# Mutating a nanobody against Spx

The target is the regulatory protein Spx from Rhodobacterales, or possibly one domain of it.

Target sequence: MKLYGLKTCDTCRKALTNLKNLGFDVEFVDIRADPLPQADLERFAEAFGDDLLNRRSTTWRGLSEDQRQMPPVQLVATYPAVMKRPVIERGDQLYLGWSSQVQARIT

Starting nanobody, numbered sequentially rather than by an antibody scheme: QLQLVESGGGLVQAGGSMRLSCAASGTFSINGMGWHRQAPGKQRELVAKIWGGYTKYDDSVKGRFTISRDNTKNTVYLQMNSLKVEDTAVYYCAALVNDGAADRYWGQGTQVTVSS

This is the structural model for those sequences.
């Protein structure tokens, strides 16, 4: 199981702790330190569409109108902090965030 | 539940054209949609997919096939031109939905047969 996020993300830390307590072997992937390959960005953008983008982030709010119109793959490649966190990968399954709906599906 | 219904398949002569349609029904927000195909005795393979204004095609169909989508109807189309006998397969519609997990849904498939 892989958890994609940022070290400073409280939701990522909460999800990681909860998953480990449930007995999952979880690898944390820091998307700022280890930029996502194009193939992974495409997989995430296909799965989640515009929901992949965190429009409430400080990074997003600092973008120009032209920058905000960039495709999600290009936006996340250029500005990793605009990606919603965590993205959780379990085998072929992808999950976005740590809502009660995500928790119900992953456990 | 999401249901995908393909239409437009059938018999066509080599060099001809055919248009497939796939309508999605349900209350889900659909992200990516696409077409896969499976020839007898072969694995199901990607033909084309479309998401967020992007398209991707298998190299064997580039320049001959065009995927398009009507977001207001949750319907995806595959325009197939310059058809070849090797395009003969069952064509499956696929859709990606985030319902707490990113799930891929499949249609029942539609037969496309290209005769020489």

Every structure and outcome here comes from comparing computed models, and none is measured.

1. Is the nanobody mutant G32->M, W51->F, G52->S predicted to bind more strongly than the starting design? Result: Yes, it appears to, and it becomes the baseline. In CDR1, M32 rests against target E46, replacing glycine's backbone hydrogen bond. In CDR2, F51 keeps tryptophan's contacts with target A45 and E46 and also reaches E42. S52 hydrogen-bonds to the target's A45 backbone and touches P72, where glycine had no steady partner. Any of the three could contribute.

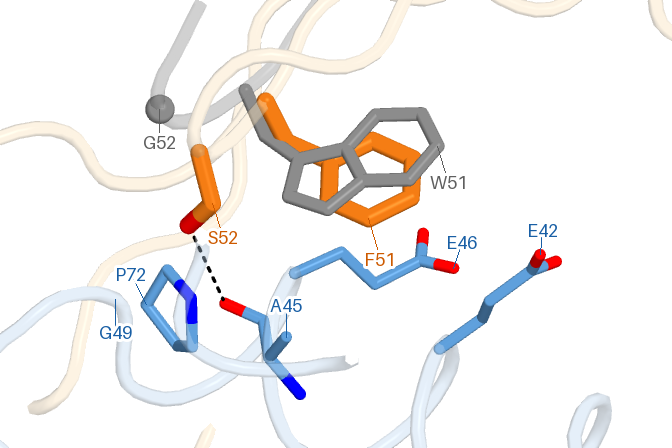
W51->F and G52->S near target E42, A45, E46 and P72, with old side chains gray, new ones orange and target residues blue. Only one of the repeated predictions is pictured each time, with dashes for its possible hydrogen bonds; a bond that most other predictions lack is treated as absent in the text.

2. Is F51->R expected to enhance binding? Result: No, it sharply reduces predicted binding. Phenylalanine lies against E42, A45 and E46 on a target helix, while the arginine mutant cannot be placed reliably. Despite the two glutamates, this patch seems to prefer a flat ring to a flexible positive charge.

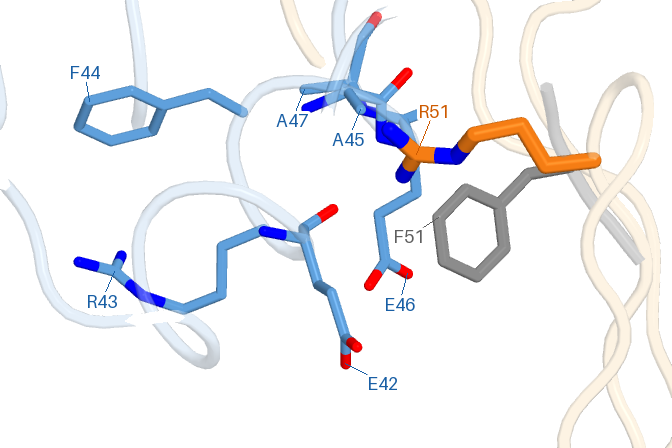
F51->R laid onto the baseline pose, beside target E42, A45 and E46.

3. What is the net effect of F51->G with D103->E? Result: A large net loss in predicted binding. Glycine removes the ring from the target helix, and glutamate lengthens the side chain that pairs with target R105. No dependable complex emerges to show which matters more.

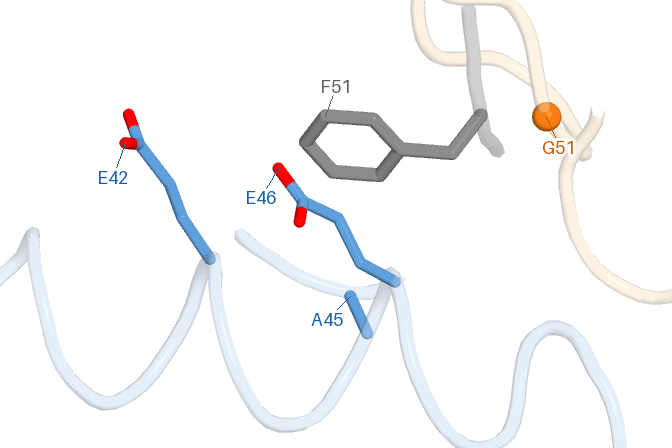
F51->G beside target E42, A45 and E46.

4. Is N31->F with N98->F worth synthesizing for tighter binding? Result: No, it is predicted to bind far worse. Binder N31 hydrogen-bonds to the target's A47 backbone and touches A47, F48 and G49, while binder N98 also meets F48. The mutant's placement is uncertain, but a phenylalanine side chain cannot supply that hydrogen bond.

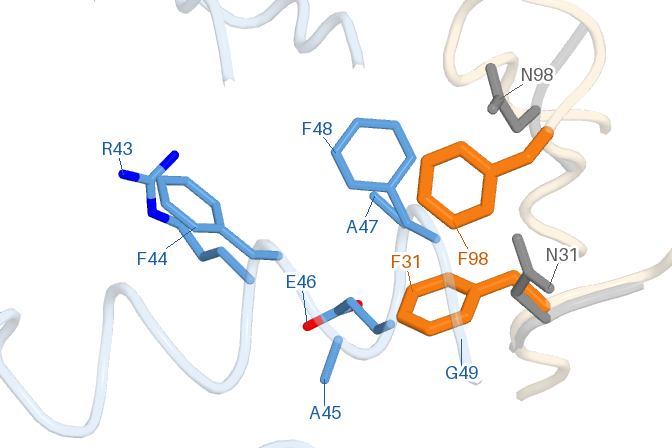
N31->F and N98->F laid onto the baseline pose, near target A47, F48 and G49.

5. Does F51->W make a better, worse or equivalent binder? Result: A far worse predicted binder. The restored tryptophan leaves target E42, A45 and E46 and only grazes G49 and P72. Binder S52 gains a hydrogen bond to target D50, while binder N31 stops packing against target A47. The starting design accommodated tryptophan, so the larger ring probably fits poorly alongside M32 and S52.

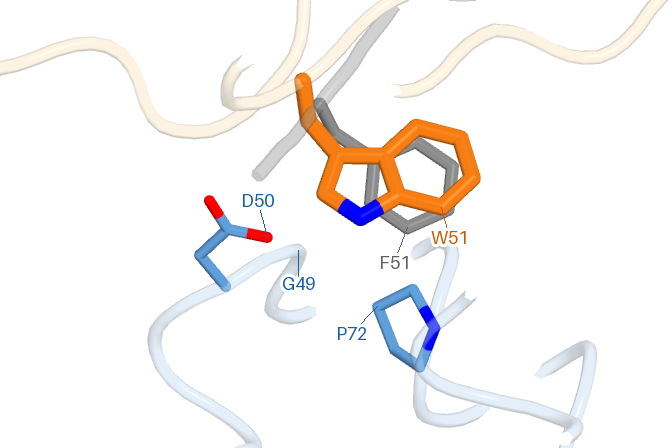
F51->W near target G49, D50 and P72, with the old binder laid onto the new pose.

6. Do S52->T, K56->R and N98->I improve recognition of the target? Result: No, predicted recognition worsens greatly. In the baseline, S52 contacts target A45 and P72, K56 forms a salt bridge with target E42, and N98 touches target F48. The mutant has no trustworthy docking, leaving the cause unresolved.

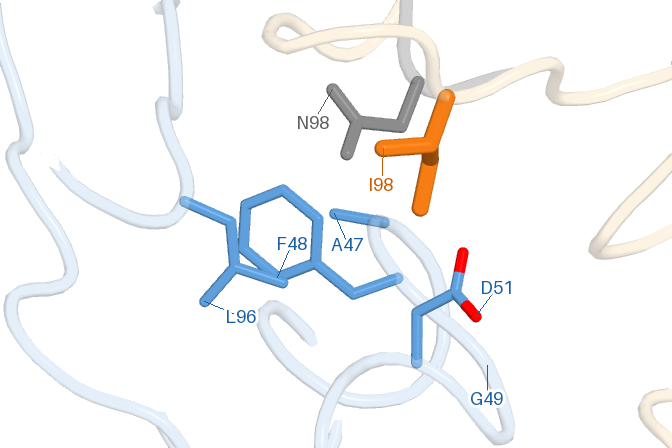
N98->I near target A47, F48 and L96.

7. Is Y54->D with K56->L predicted to bind more strongly? Result: No, it appears to bind much more weakly. The mutations remove a ring that covers target P71 and V73 and the charge that pairs with target E42. No clear binding mode remains, plausibly in part because a more negative CDR2 suits the acidic helix poorly.

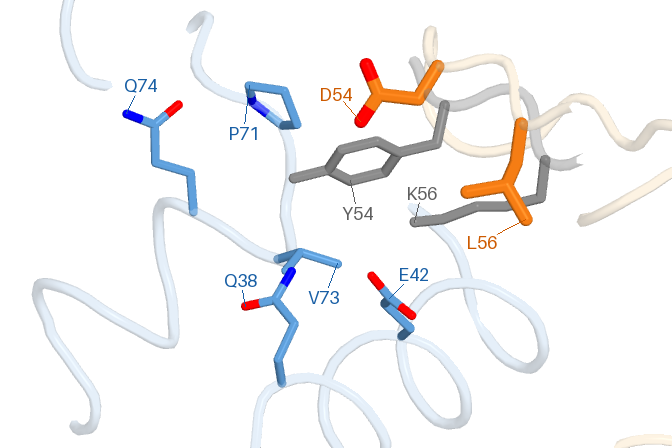
Y54->D and K56->L near target E42, P71 and V73.

8. Does N31->I with S52->N enhance binding? Result: No, modelled binding drops steeply. Binder N31 and S52 hydrogen-bond to the target backbone at A47 and A45, respectively. Isoleucine has no polar group, and asparagine reaches farther than serine, so both bonds may suffer, though the mutant's structure is too uncertain to tell.

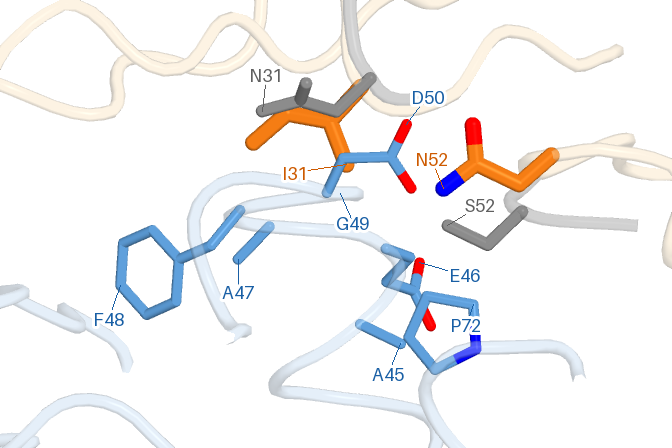
N31->I and S52->N laid onto the baseline pose, near target A45, A47 and P72.

9. What is the net effect of S52->T with D99->E? Result: Essentially none on predicted binding, so the baseline stays. T52 still touches target P72 but loses the hydrogen bond to A45. E99 keeps a backbone hydrogen bond to target R105 but drops the bond to Q101. Elsewhere, binder R104 gains a salt bridge with target E46, and binder A102 loses contact with target A47. Neither lost hydrogen bond looks essential.

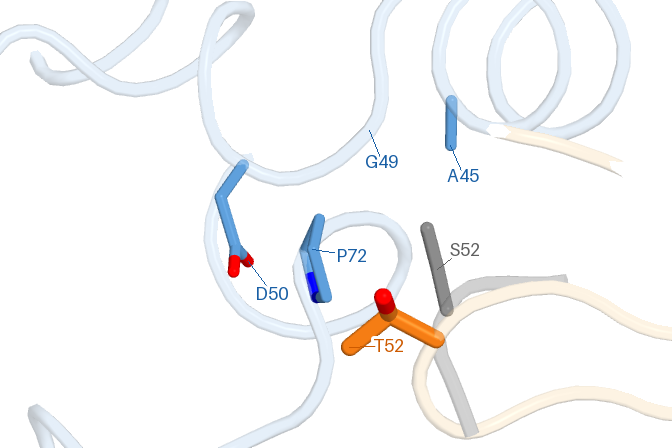
S52->T near target A45 and P72.

10. Is the S52->I, L96->I, A102->V mutant worth making for tighter binding? Result: No, it is expected to bind worse. I52 trades the hydrogen bond to target A45 for contacts with G49 and D50, and I96 touches target A47 as well as E46. V102 keeps its packing but loses the backbone hydrogen bond to target L94. Binder Y54 also shifts from target P71 and V73 to E42, which binder F51 no longer touches. The added bulk may disturb the overall fit.

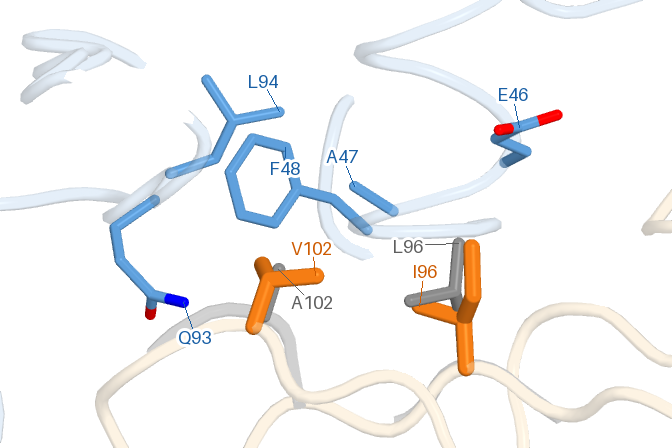
A102->V and L96->I near target E46, A47, F48 and L94.

11. Do F51->L, V97->Y and D103->S give a better, worse or equivalent binder? Result: A much worse one, by prediction. Leucine replaces the ring on the target helix, tyrosine adds bulk where valine only brushes target A47, and serine removes the charge facing target R105. Any of these could explain why no convincing complex forms.

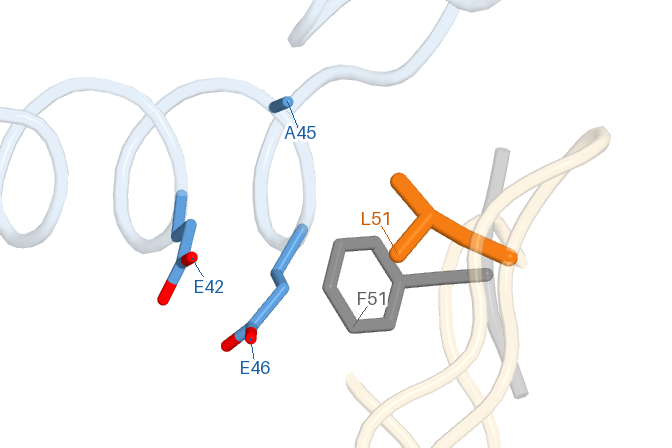
F51->L beside target E42, A45 and E46.

12. Does K56->V with N98->I improve recognition? Result: No, computed recognition is far poorer. Valine cannot keep the salt bridge to target E42, and isoleucine puts a branched, nonpolar group where asparagine meets target F48. Both N98->I mutants lack a reliable placement, which makes that mutation suspect, although neither isolates it.

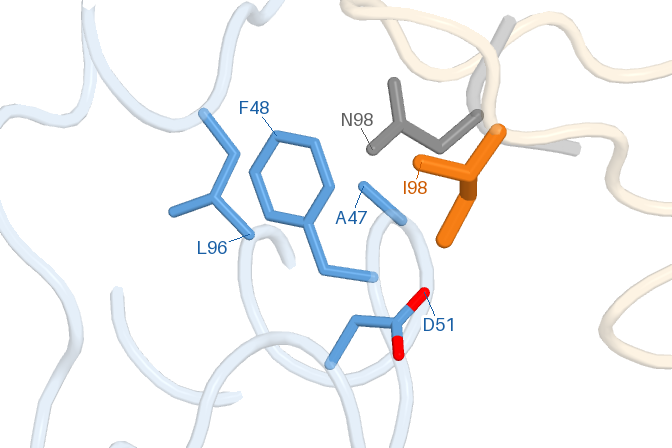
N98->I near target A47, F48, D51 and L96.

13. Is F51->N predicted to bind more strongly? Result: No, it appears far weaker. With a small amide replacing the ring on target E42, A45 and E46, the nanobody has no well-defined position. Arginine, tryptophan and asparagine each fail as single mutations, suggesting that both phenylalanine's size and its nonpolar face matter.

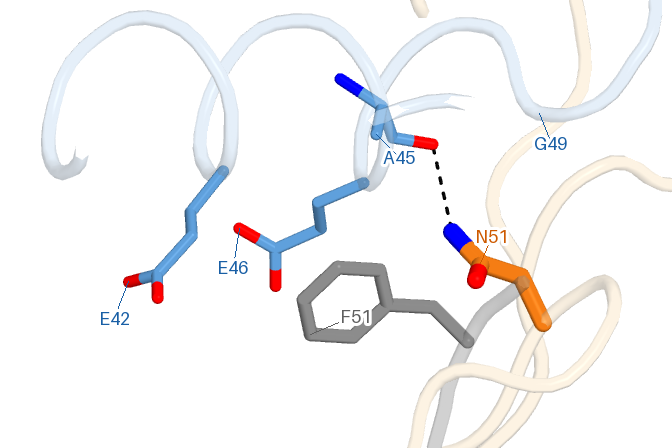
F51->N beside target E42, A45 and E46.

14. Does N31->L enhance binding? Result: No, it greatly reduces predicted binding. Leucine is close to asparagine in size, but its side chain cannot hydrogen-bond to the target's A47 backbone. The mutant yields no credible docking, so this position probably needs polarity as well as shape.

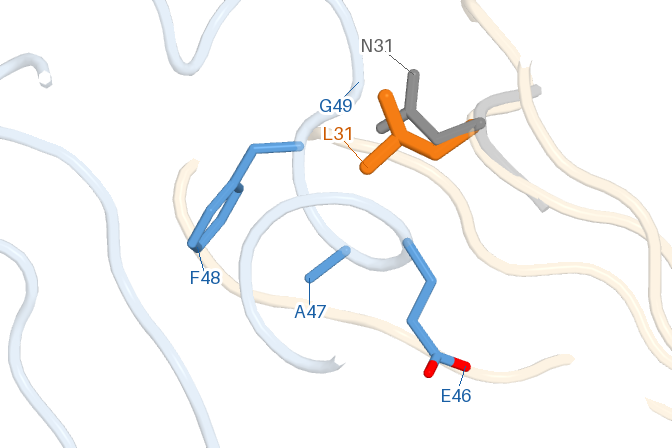
N31->L laid onto the baseline pose, near target A47, F48 and G49.

15. What is the net effect of the binder mutation L96->I alone? Result: A net gain in predicted binding, making this the new baseline. Leucine touches only target E46, whereas isoleucine also reaches A47, although binder A101 loses contact with target Q93. Branching nearer the backbone seems to suit this helix. The loss in mutant 10 therefore probably involves its other mutations.

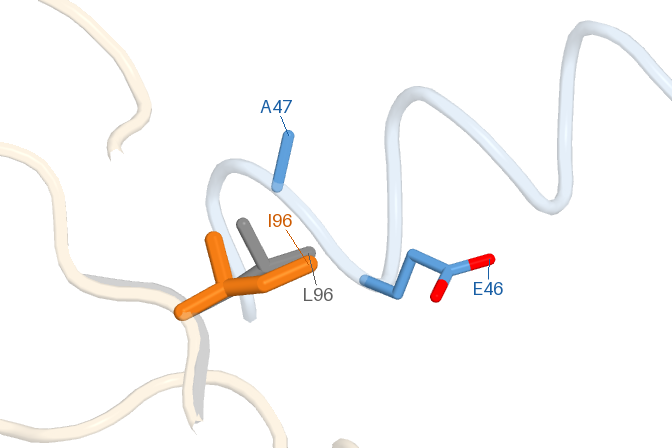
Binder L96->I beside target E46 and A47.

16. Is K49->Y worth synthesizing for tighter binding? Result: No, its predicted binding is far worse. Lysine lies against target E46 and forms a salt bridge with it, while tyrosine merely skims A45 and E46. Binder N31 leaves target A47 and F48 for a hydrogen bond to D51, and binder F51 picks up target G49 and D50. The charge pair likely holds the nanobody in register.

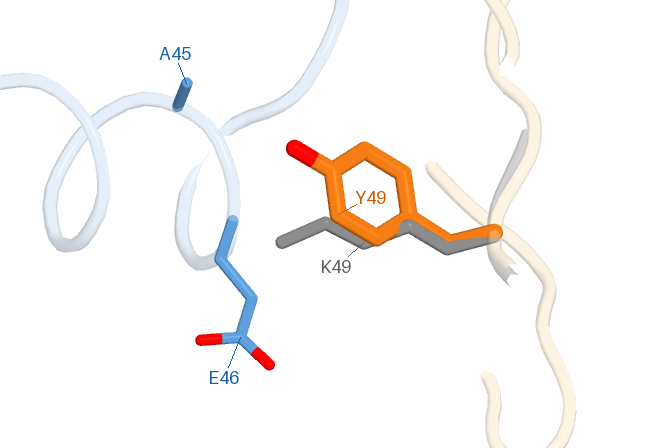
K49->Y near target A45 and E46, with the old binder laid onto the new pose.

17. Is the N31->H, F51->W, N98->Y mutant better, worse or equivalent? Result: A far worse binder in the model. H31 touches target F48 and D51 but lacks the hydrogen bond to A47, and W51 keeps target A45 but loses E46. Y98 stays on target F48 and adds packing and a hydrogen bond with target L96, while binder A102 stops packing on target L94. The additions apparently cannot offset changes at two sensitive positions.

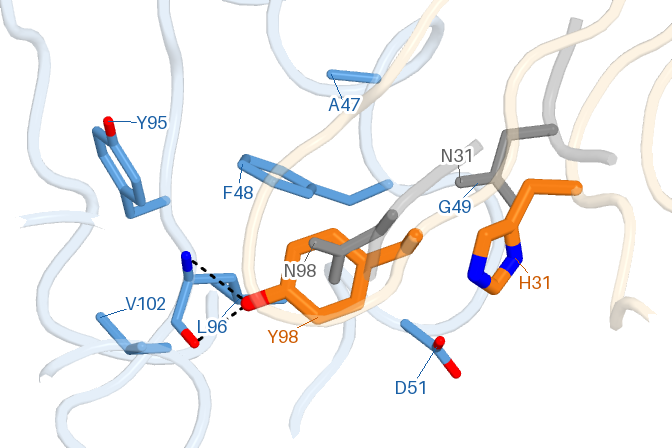
N31->H and N98->Y near target A47, F48, D51 and L96.

18. Does K56->R with N98->S improve recognition? Result: Yes, predicted recognition improves greatly, and both mutations join the baseline. R56 keeps the salt bridge to target E42, and S98 still touches target F48. Binder G100 gains a backbone-to-backbone hydrogen bond with target L96, while binder A102 loses its packing on target L94. The smaller serine may let CDR3 settle against the target strand, but neither mutation is tested alone.

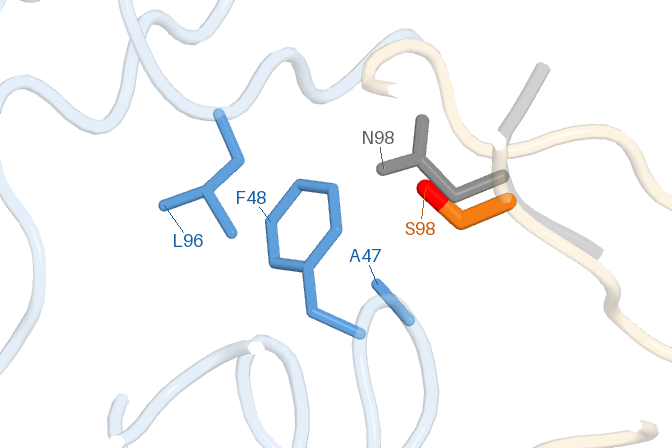
N98->S near target A47, F48 and L96.

19. Is S98->Y predicted to bind more strongly? Result: No, it appears to bind more weakly. Tyrosine keeps the contact with target F48, lies against target L96 and hydrogen-bonds to its backbone. Binder D99 also gains a backbone hydrogen bond to target R105. However, binder G100 loses its bond to target L96, suggesting that this backbone pairing is worth more than the added contacts.

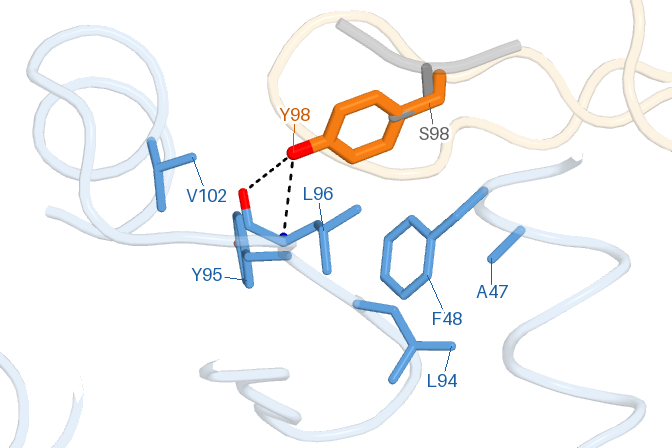
S98->Y near target F48 and L96.

The best design overall is mutant 18, carrying G32->M, W51->F, G52->S, K56->R, L96->I and N98->S. It is predicted to bind far better than the start, and its interface is modelled with confidence.

Final sequence: QLQLVESGGGLVQAGGSMRLSCAASGTFSINMMGWHRQAPGKQRELVAKIFSGYTRYDDSVKGRFTISRDNTKNTVYLQMNSLKVEDTAVYYCAAIVSDGAADRYWGQGTQVTVSS

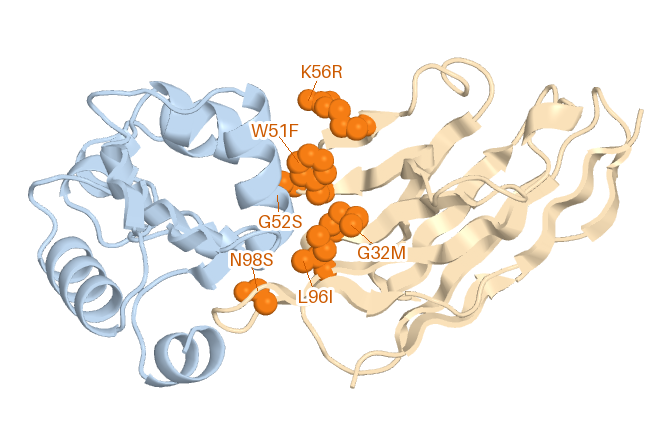
The final complex, with the target pale blue, the binder pale orange and side chains that differ from the start as orange spheres.

The predictions favor a binder that surrounds the target's acidic helix with positive charges and closely fitted nonpolar groups. Binder K49 and R104 pair with target E46, and binder R56 with target E42. The binder's M32, F51 and I96 pack against the same helix, with phenylalanine the best residue tried at 51 and isoleucine preferred over leucine at 96. Binder N31 offers an amide to the target's A47 backbone, and binder Y54 lays a ring on target V73.

Along the target strand, the models favor backbone pairing through small residues: binder G100 with target L96, and binder A102 with target L94, with serine nearby at binder position 98. The binder's acidic D99 and D103 meet target Q101 and R105.

The predictions argue against replacing the binder's F51, making position 31 nonpolar, giving up K49's charge or putting a bulky residue at 98. Extra side-chain contacts look like a poor trade when they cost backbone pairing with the strand.